A minibinder against a bacterial NUDIX hydrolase

The starting design is a 74-residue helical minibinder that lays its fourth helix across a bacterial NUDIX hydrolase. All structures and binding outcomes described here come from computation, not measurement.

Target sequence: MIWRTVSHPPPTTTRDFTATTFVVRDKSTLLLWHNKIGAWFPPGGHIDPNELPEEAALREVAEESGLKVELVTTDTVAGTMGHVRLLHSPVCILLEDIEPGHQHIDLIYFARTIDDRAPSLNLREAARLRWCTWEELGADDIAQDIRVLGRQAIEIVSGARDT

Starting design: DEEALIRLLRELDPRSDEFMRPLIQLYRDGVLSHSAIRAVLAQYAKENNDEDVREALFRFQRFLRYFLKDRDRY

Predicted structure:
């Protein structure tokens, strides 16, 4: 029999999984300034092959800031599941346009520091660290998703809810 | 030429891939630096008081963050 090679067209859009963590301390959230980018970002990056999403979240925080944190989740499911392990849920998942034809599925975590150590820059290209308050997140050089999520992280993690 | 780029961009929707694609390609090809692209977009946003162009700048910066991060991994 003559069989024909089935064509597998390339995907029109490719997607990667990433994890981003809003770390909260003293009613502020941690942002990093990247000199070559000229913008503020929370810690985050790609989830490595075979890495759990919650591991990527903690790893990126440690790599970029030196901080140890605990994840704050709003898990509504509790209990043991035999051999099955329940992971920390992200608080939300974003679809981000990175460039035409490529997107990130970004799993968003909130966290709190578990000690009072000062953050230290661990990025070769990051120049500054900043604990941004709820009010400071309103600056026009902060992207809208960072503003919205950073403010909610502060409110949820610190228990500060305004009416 | 930065002036020619500004003229092209004025005719495009800043929310579109058609706006973003030439900026990213010029950066990847080494034709324009990051600082040149930032200056063009910042000037255009200021002249038009255009939130959509400001958001395009954030979109470009997000691309750049991951482009640089991936490069530094290998």

Along that helix, the binder's Gln61, Leu64, Arg65 and Leu68 gather around the target loop carrying Lys36 and Ile37. Binder Phe58 rests on target Asp141, Ile142 and Ala143, while binder Arg62 and Lys69 form salt bridges to acidic residues. The second helix covers the target's Glu99 and Pro100.

1. The first variant has arginine in place of Gln61 and glutamate in place of Arg65. Gln61 lies against target Ile37 and Ala39 and hydrogen-bonds to the Gly38 backbone; Arg65 lies against target Ile37 and Phe41 and bonds to the backbone of Pro42 and Gly44. Predicted binding is far weaker, so the starting design stays. Arg61 keeps only Ile37, Glu65 keeps only Phe41, and binder Lys69 loses its salt bridge to target Glu60. A carboxylate cannot replace arginine as a hydrogen-bond donor and probably suits this acidic site poorly, though either mutation could contribute.

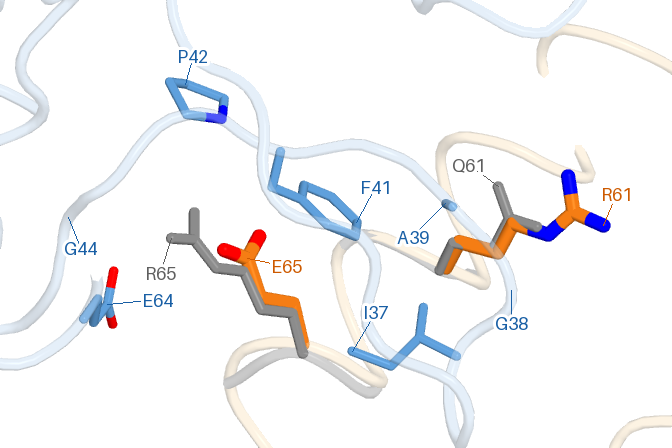
Glutamate in place of Arg65 and arginine in place of Gln61 near target Ile37, Ala39 and Phe41, with old side chains gray, new ones orange and target residues blue. Dashes in these pictures mark polar contacts in a single prediction; the text counts only contacts that most of the models share.

2. Next come tyrosine in place of Phe63, which touches target Glu99, and lysine in place of Arg71, which sits near the like charge of target Lys36. Predicted binding is about the same, and neither mutation is kept. Tyr63 adds contact with target Ile98, and Lys71 has no settled partner. The apparent repulsion may have cost little to begin with.

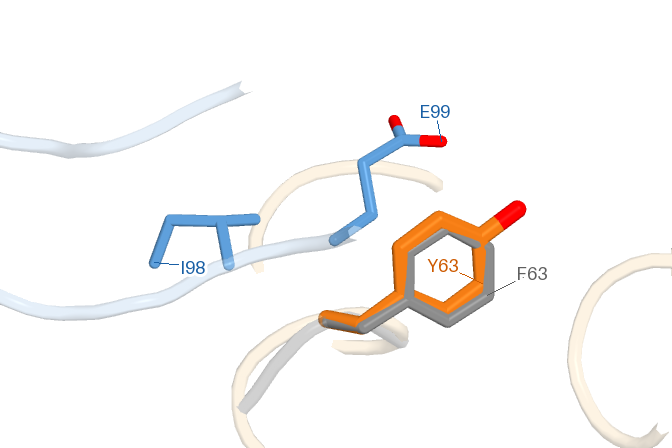
Tyrosine in place of Phe63, beside target Ile98 and Glu99.

3. This variant puts lysine in place of Arg54, which only grazes target Asp140, and glutamate in place of Arg73, which pairs with target Asp48. The predicted effect is positive, making this the best design so far. Lys54 forms a salt bridge with Asp140, Glu73 makes a backbone hydrogen bond with target Lys36, and binder Tyr74 gains contact with target His34 and Glu125. The benefit could come from the new charge pair, the resettled tail or both.

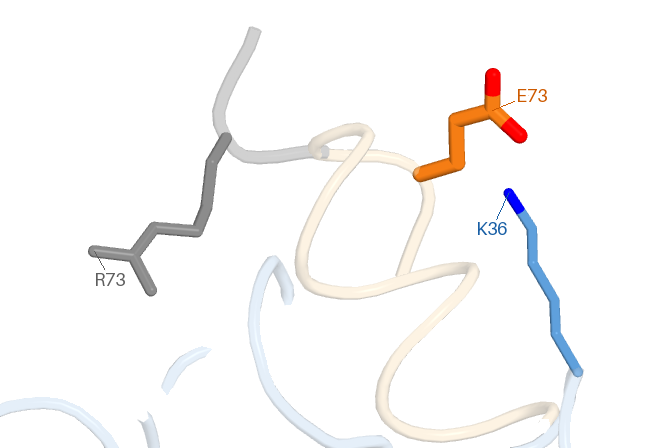
Glutamate in place of Arg73 near target Lys36, with the old binder laid onto the new pose.

4. Leucine goes in place of Phe63, next to target Glu99, and histidine in place of Tyr74, which rests on target His34, Ile37 and Glu125. The variant is expected to be a weaker binder and is dropped. Leu63 touches target Ile98 and Glu99, but His74 finds no stable contact, and binder Glu73 loses its backbone bond. The likelier cause is the tail, where a smaller, more polar ring seems unable to hold on.

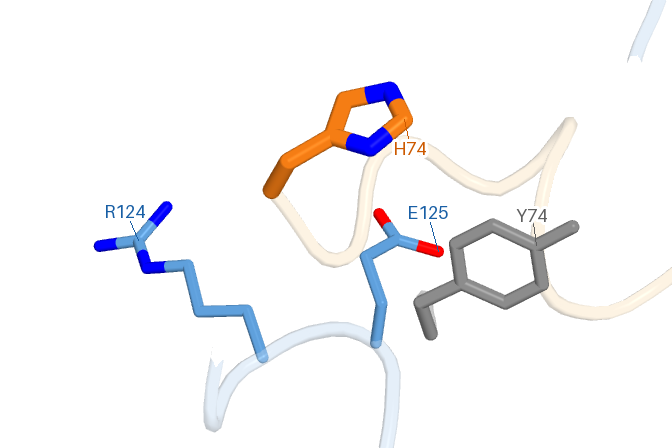
Histidine in place of Tyr74, with target Arg124 and Glu125 and the old binder superposed on the new pose.

5. Here tyrosine stands in place of Gln61, which contacts target Ile37, Gly38 and Ala39, and glutamate in place of Leu64, which leans on that same Ile37. The variant is level by the score and is not adopted. Both new side chains preserve the packing, though the bond to Gly38 goes. Binder Lys69 and Asp72 gain hydrogen bonds to target Gly44 and Arg124, respectively, while contacts with target Glu125 and the tail's bond to target Lys36 disappear. These changes plausibly cancel.

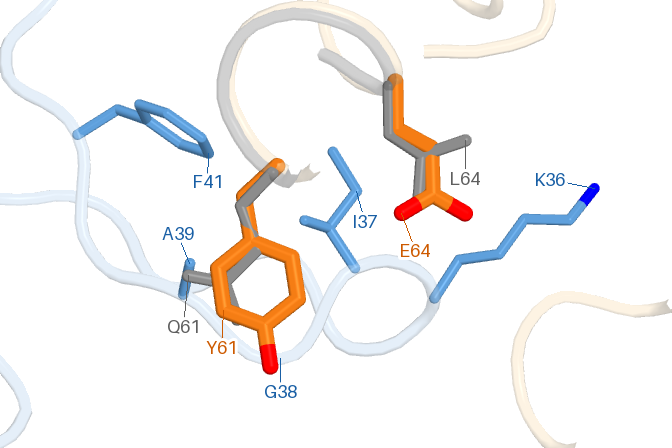
Tyrosine in place of Gln61 and glutamate in place of Leu64, beside target Lys36, Ile37 and Ala39.

6. The mutations are lysine in place of Glu51, which brushes target Gln144, and glutamine in place of Glu73, with its backbone bond to target Lys36. The predicted effect is neutral, and the best design so far stands. Lys51 makes no lasting contact, and Gln73 retains the bond, which suggests that position 73 does not need a negative charge.

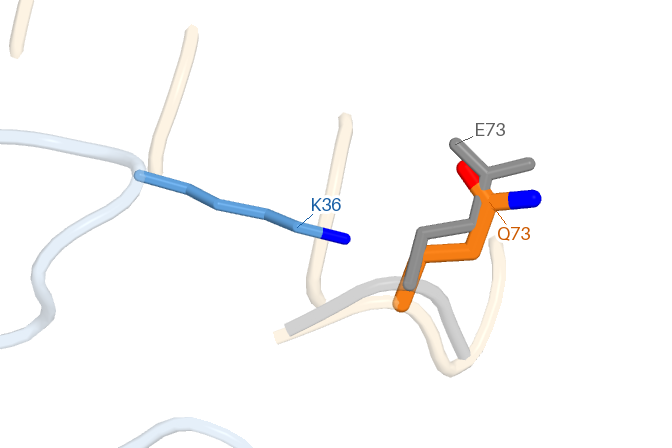
Glutamine in place of Glu73, next to target Lys36.

7. Now leucine is tried in place of Gln61, on target Ile37, Gly38 and Ala39, with methionine in place of Phe63, on target Glu99. Predicted binding hardly moves, so neither is carried forward. Leu61 touches only Ile37, while Met63 adds target Ile98 and binder Arg59 engages target Asp97. Gains along that strand may offset the losses around Ile37.

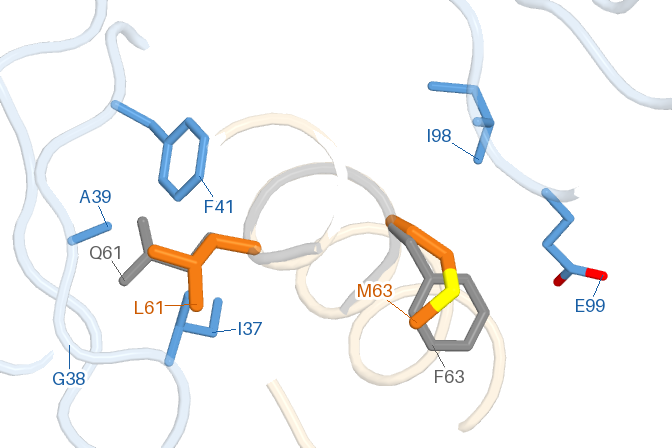
Leucine in place of Gln61 and methionine in place of Phe63, with target Ile37, Ala39, Ile98 and Glu99.

8. This variant carries glutamate in place of Gln61, the partner of target Ile37, Gly38 and Ala39, and histidine in place of Lys69, which bridges to target Glu60, Glu64 and Glu125. The pair is predicted to weaken binding and is discarded. Glu61 holds only Ala39, His69 just reaches Glu125, and binder Tyr66 leaves target Thr18 and Gly45. Histidine is short and mostly uncharged, so the lost salt bridges are a likely cause, although Glu61 may share the blame.

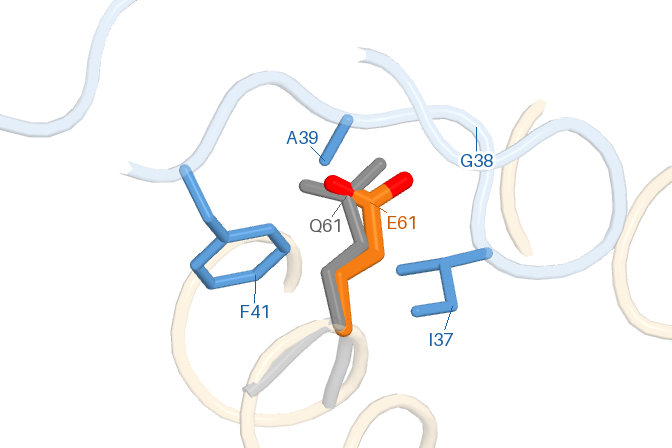
Glutamate in place of Gln61, near target Ile37, Gly38, Ala39 and Phe41.

9. Lysine comes in place of Arg65, which contacts target Ile37, Phe41 and the backbone of Pro42 and Gly44, and leucine in place of Tyr74, which sits on target His34, Ile37 and Glu125. The variant is superior by the score, and both mutations are kept. Lys65 still lies on Ile37 and Phe41 without the backbone bonds, Leu74 holds His34 and Ile37, and binder Lys69 loses its bridge to Glu125. The contacts do not explain the gain, though leucine may simply fit the patch around Ile37 more comfortably.

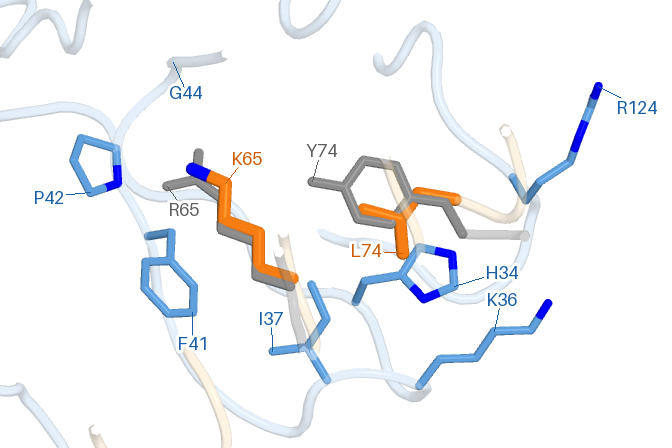
Lysine in place of Arg65 and leucine in place of Tyr74, among target His34, Ile37, Phe41, Pro42 and Gly44.

10. The next pair is tryptophan in place of Arg59, which skims target Asp97 and Ile98, and arginine in place of Lys69, which touches target Gly45 and pairs with Glu60 and Glu64. The predicted effect is strongly negative, and the variant is set aside. The binder can no longer be placed reliably on the target, so there are no new contacts to read. Either larger side chain might crowd the interface, but that is conjecture.

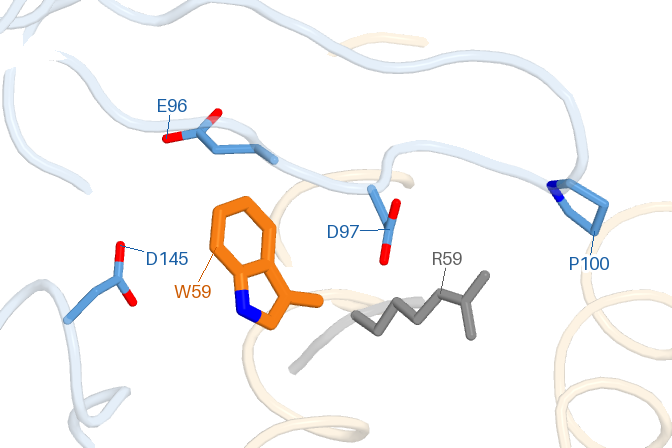
Tryptophan in place of Arg59 near target Glu96, Asp97, Pro100 and Asp145, with the variant laid onto the earlier design's pose.

11. Outside the fourth helix, proline goes in place of Asp13, a loop residue with no regular target contact, and isoleucine in place of Arg38, which lies against target Gly38. Predicted binding is stronger, and this becomes the best design so far. Ile38 settles on target Ile37, whose backbone gains a hydrogen bond from binder Gln61, and binder Met20 meets target Pro100. Extra nonpolar cover for Ile37 is a reasonable explanation, but Pro13, though still off the interface, could help by stiffening its loop.

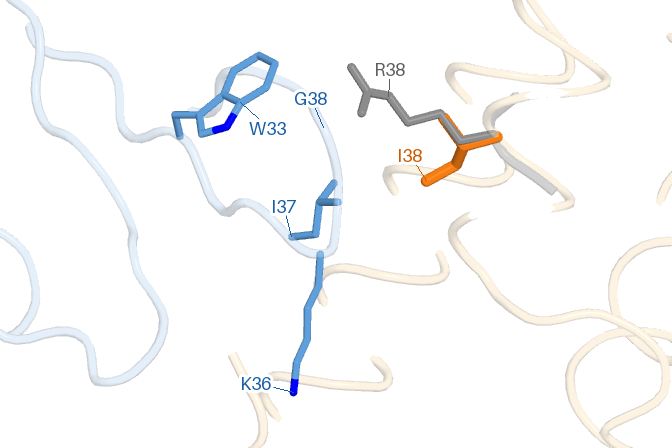
Isoleucine in place of Arg38, beside target Trp33, Lys36, Ile37 and Gly38.

12. This variant has glutamate in place of Ala36, which has no consistent target partner, and arginine in place of Lys54, which now rests on target Asp140 and bonds to its backbone. It is expected to bind about equally well and is not kept. Glu36 stays clear of the target, and Arg54 only grazes Asp140, so that contact seems to matter little in this design.

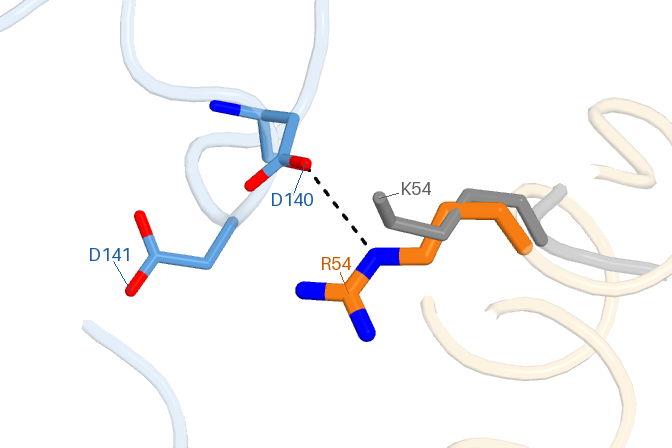
Arginine in place of Lys54, near target Asp140 and Asp141.

13. Glutamate is put in place of the binder's His34, which touches target Lys36, and threonine in place of Tyr66, which lies on target Thr18, His46 and His104. Predicted binding is essentially unchanged, and the best design so far remains. Glu34 scarcely meets Lys36, while Thr66 keeps His104 and picks up target Ile98. The aromatic ring appears less important than its broad contact would suggest.

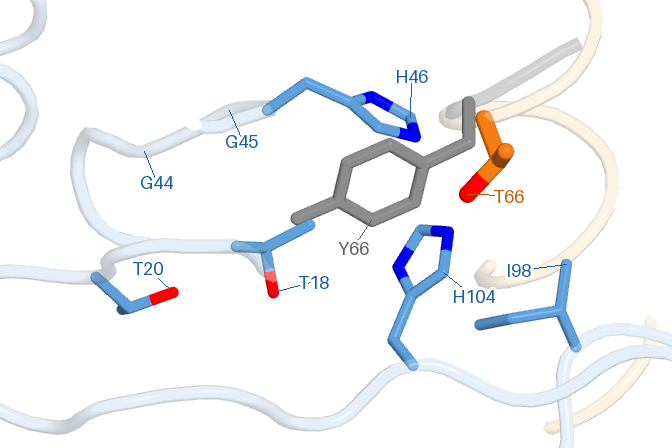
Threonine in place of Tyr66, with target Thr18, His46, Ile98 and His104.

14. Serine in place of the binder's His34, on target Lys36, is combined with arginine in place of Lys54, on target Asp140. The variant is comparable by the score and is left behind. Each new residue makes only glancing contact with its partner, which supports reading both positions as peripheral.

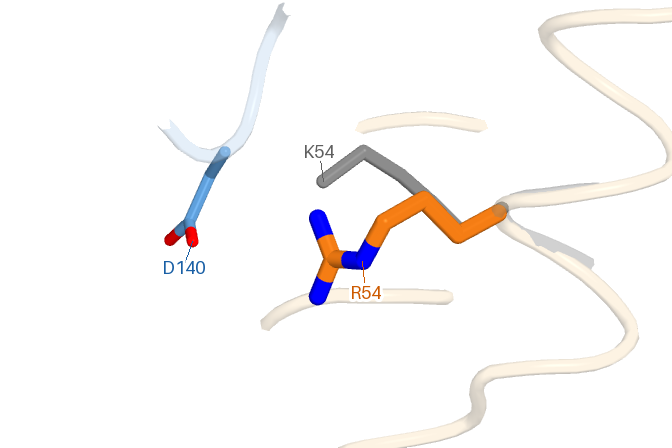
Arginine in place of Lys54, beside target Asp140.

15. Arginine in place of Lys54, at target Asp140, now accompanies histidine in place of Leu74, which lies on target His34 and Ile37 and shares a main-chain hydrogen bond with Glu125. Predicted binding is weaker, so both are rejected. Arg54 again brushes Asp140, His74 has no steady partner, and binder Glu73 loses its bond to target Lys36. Since Arg54 is tolerated in two other pairings, histidine probably does the damage by releasing the tail, as it appears to in variant 4.

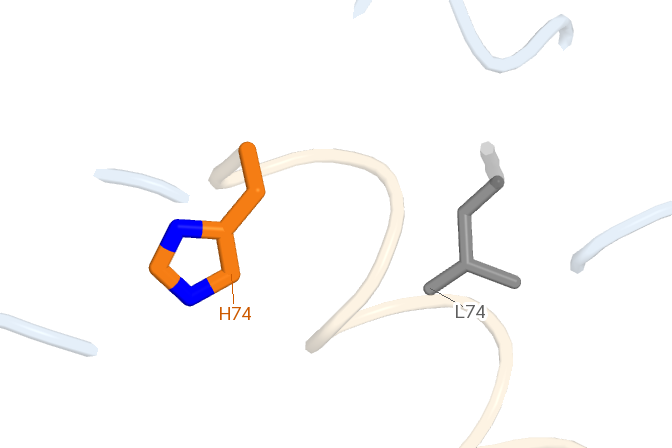
Histidine in place of Leu74, with the old binder laid onto the new pose and no target residue near enough to draw.

16. Tyrosine goes in place of Leu64, which leans on target Ile37, and glutamine in place of Leu68, which leans on target Lys36. The variant is far inferior by the score and is not retained. Tyr64 touches both residues, but Gln68 hardly reaches Lys36. In the binder's tail, Glu73 loses its backbone bond and Leu74 comes off target His34 and Ile37. Added bulk at 64, polarity at 68 or both probably disturb the fit around this loop.

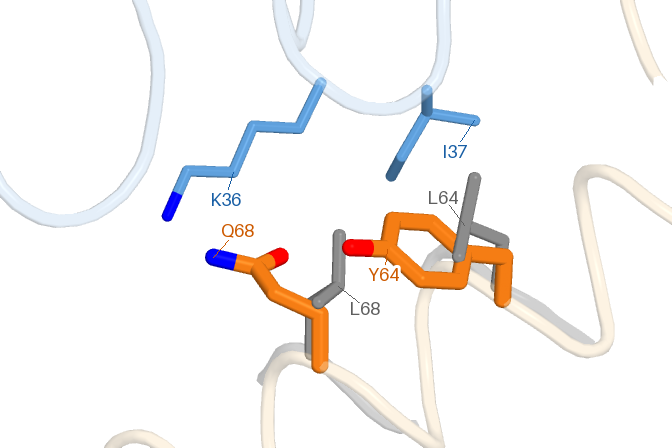
Tyrosine in place of Leu64 and glutamine in place of Leu68, against target Lys36 and Ile37.

The best design overall is variant 11, which is expected to be a far stronger binder than the start. It carries Lys54 and Glu73 from variant 3, Lys65 and Leu74 from variant 9, and its own Pro13 and Ile38, and its interface is predicted with confidence.

Final design: DEEALIRLLRELPPRSDEFMRPLIQLYRDGVLSHSAIIAVLAQYAKENNDEDVKEALFRFQRFLKYFLKDRDEL

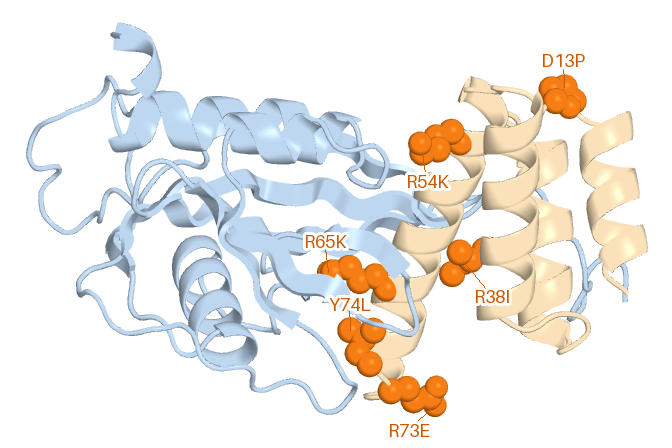
The whole final complex, with the target pale blue, the binder pale orange and side chains that differ from the start as orange spheres.

The predictions favor a binder that surrounds the target's Lys36 and Ile37 with aliphatic side chains, here Ile38, Leu64, Leu68 and Leu74, and ties its tail down through backbone hydrogen bonds. They also favor positive charge toward the target's acidic surface: binder Lys69 pairs with target Glu60 and Glu64, and binder Lys65 lies nearby on target Phe41. Binder Phe58, Arg62 and the second helix supply further packing and salt bridges, but are never varied. Binder positions 34, 54, 63 and 66 appear more forgiving, and 61 accepts uncharged replacements.

The predictions disfavor histidine at binder position 74, charged residues at 61 combined with loss of the positive charge at 65 or 69, tryptophan at 59 with arginine at 69, and tyrosine at 64 with glutamine at 68. Because every variant changes two residues, the preference at any single position remains an inference.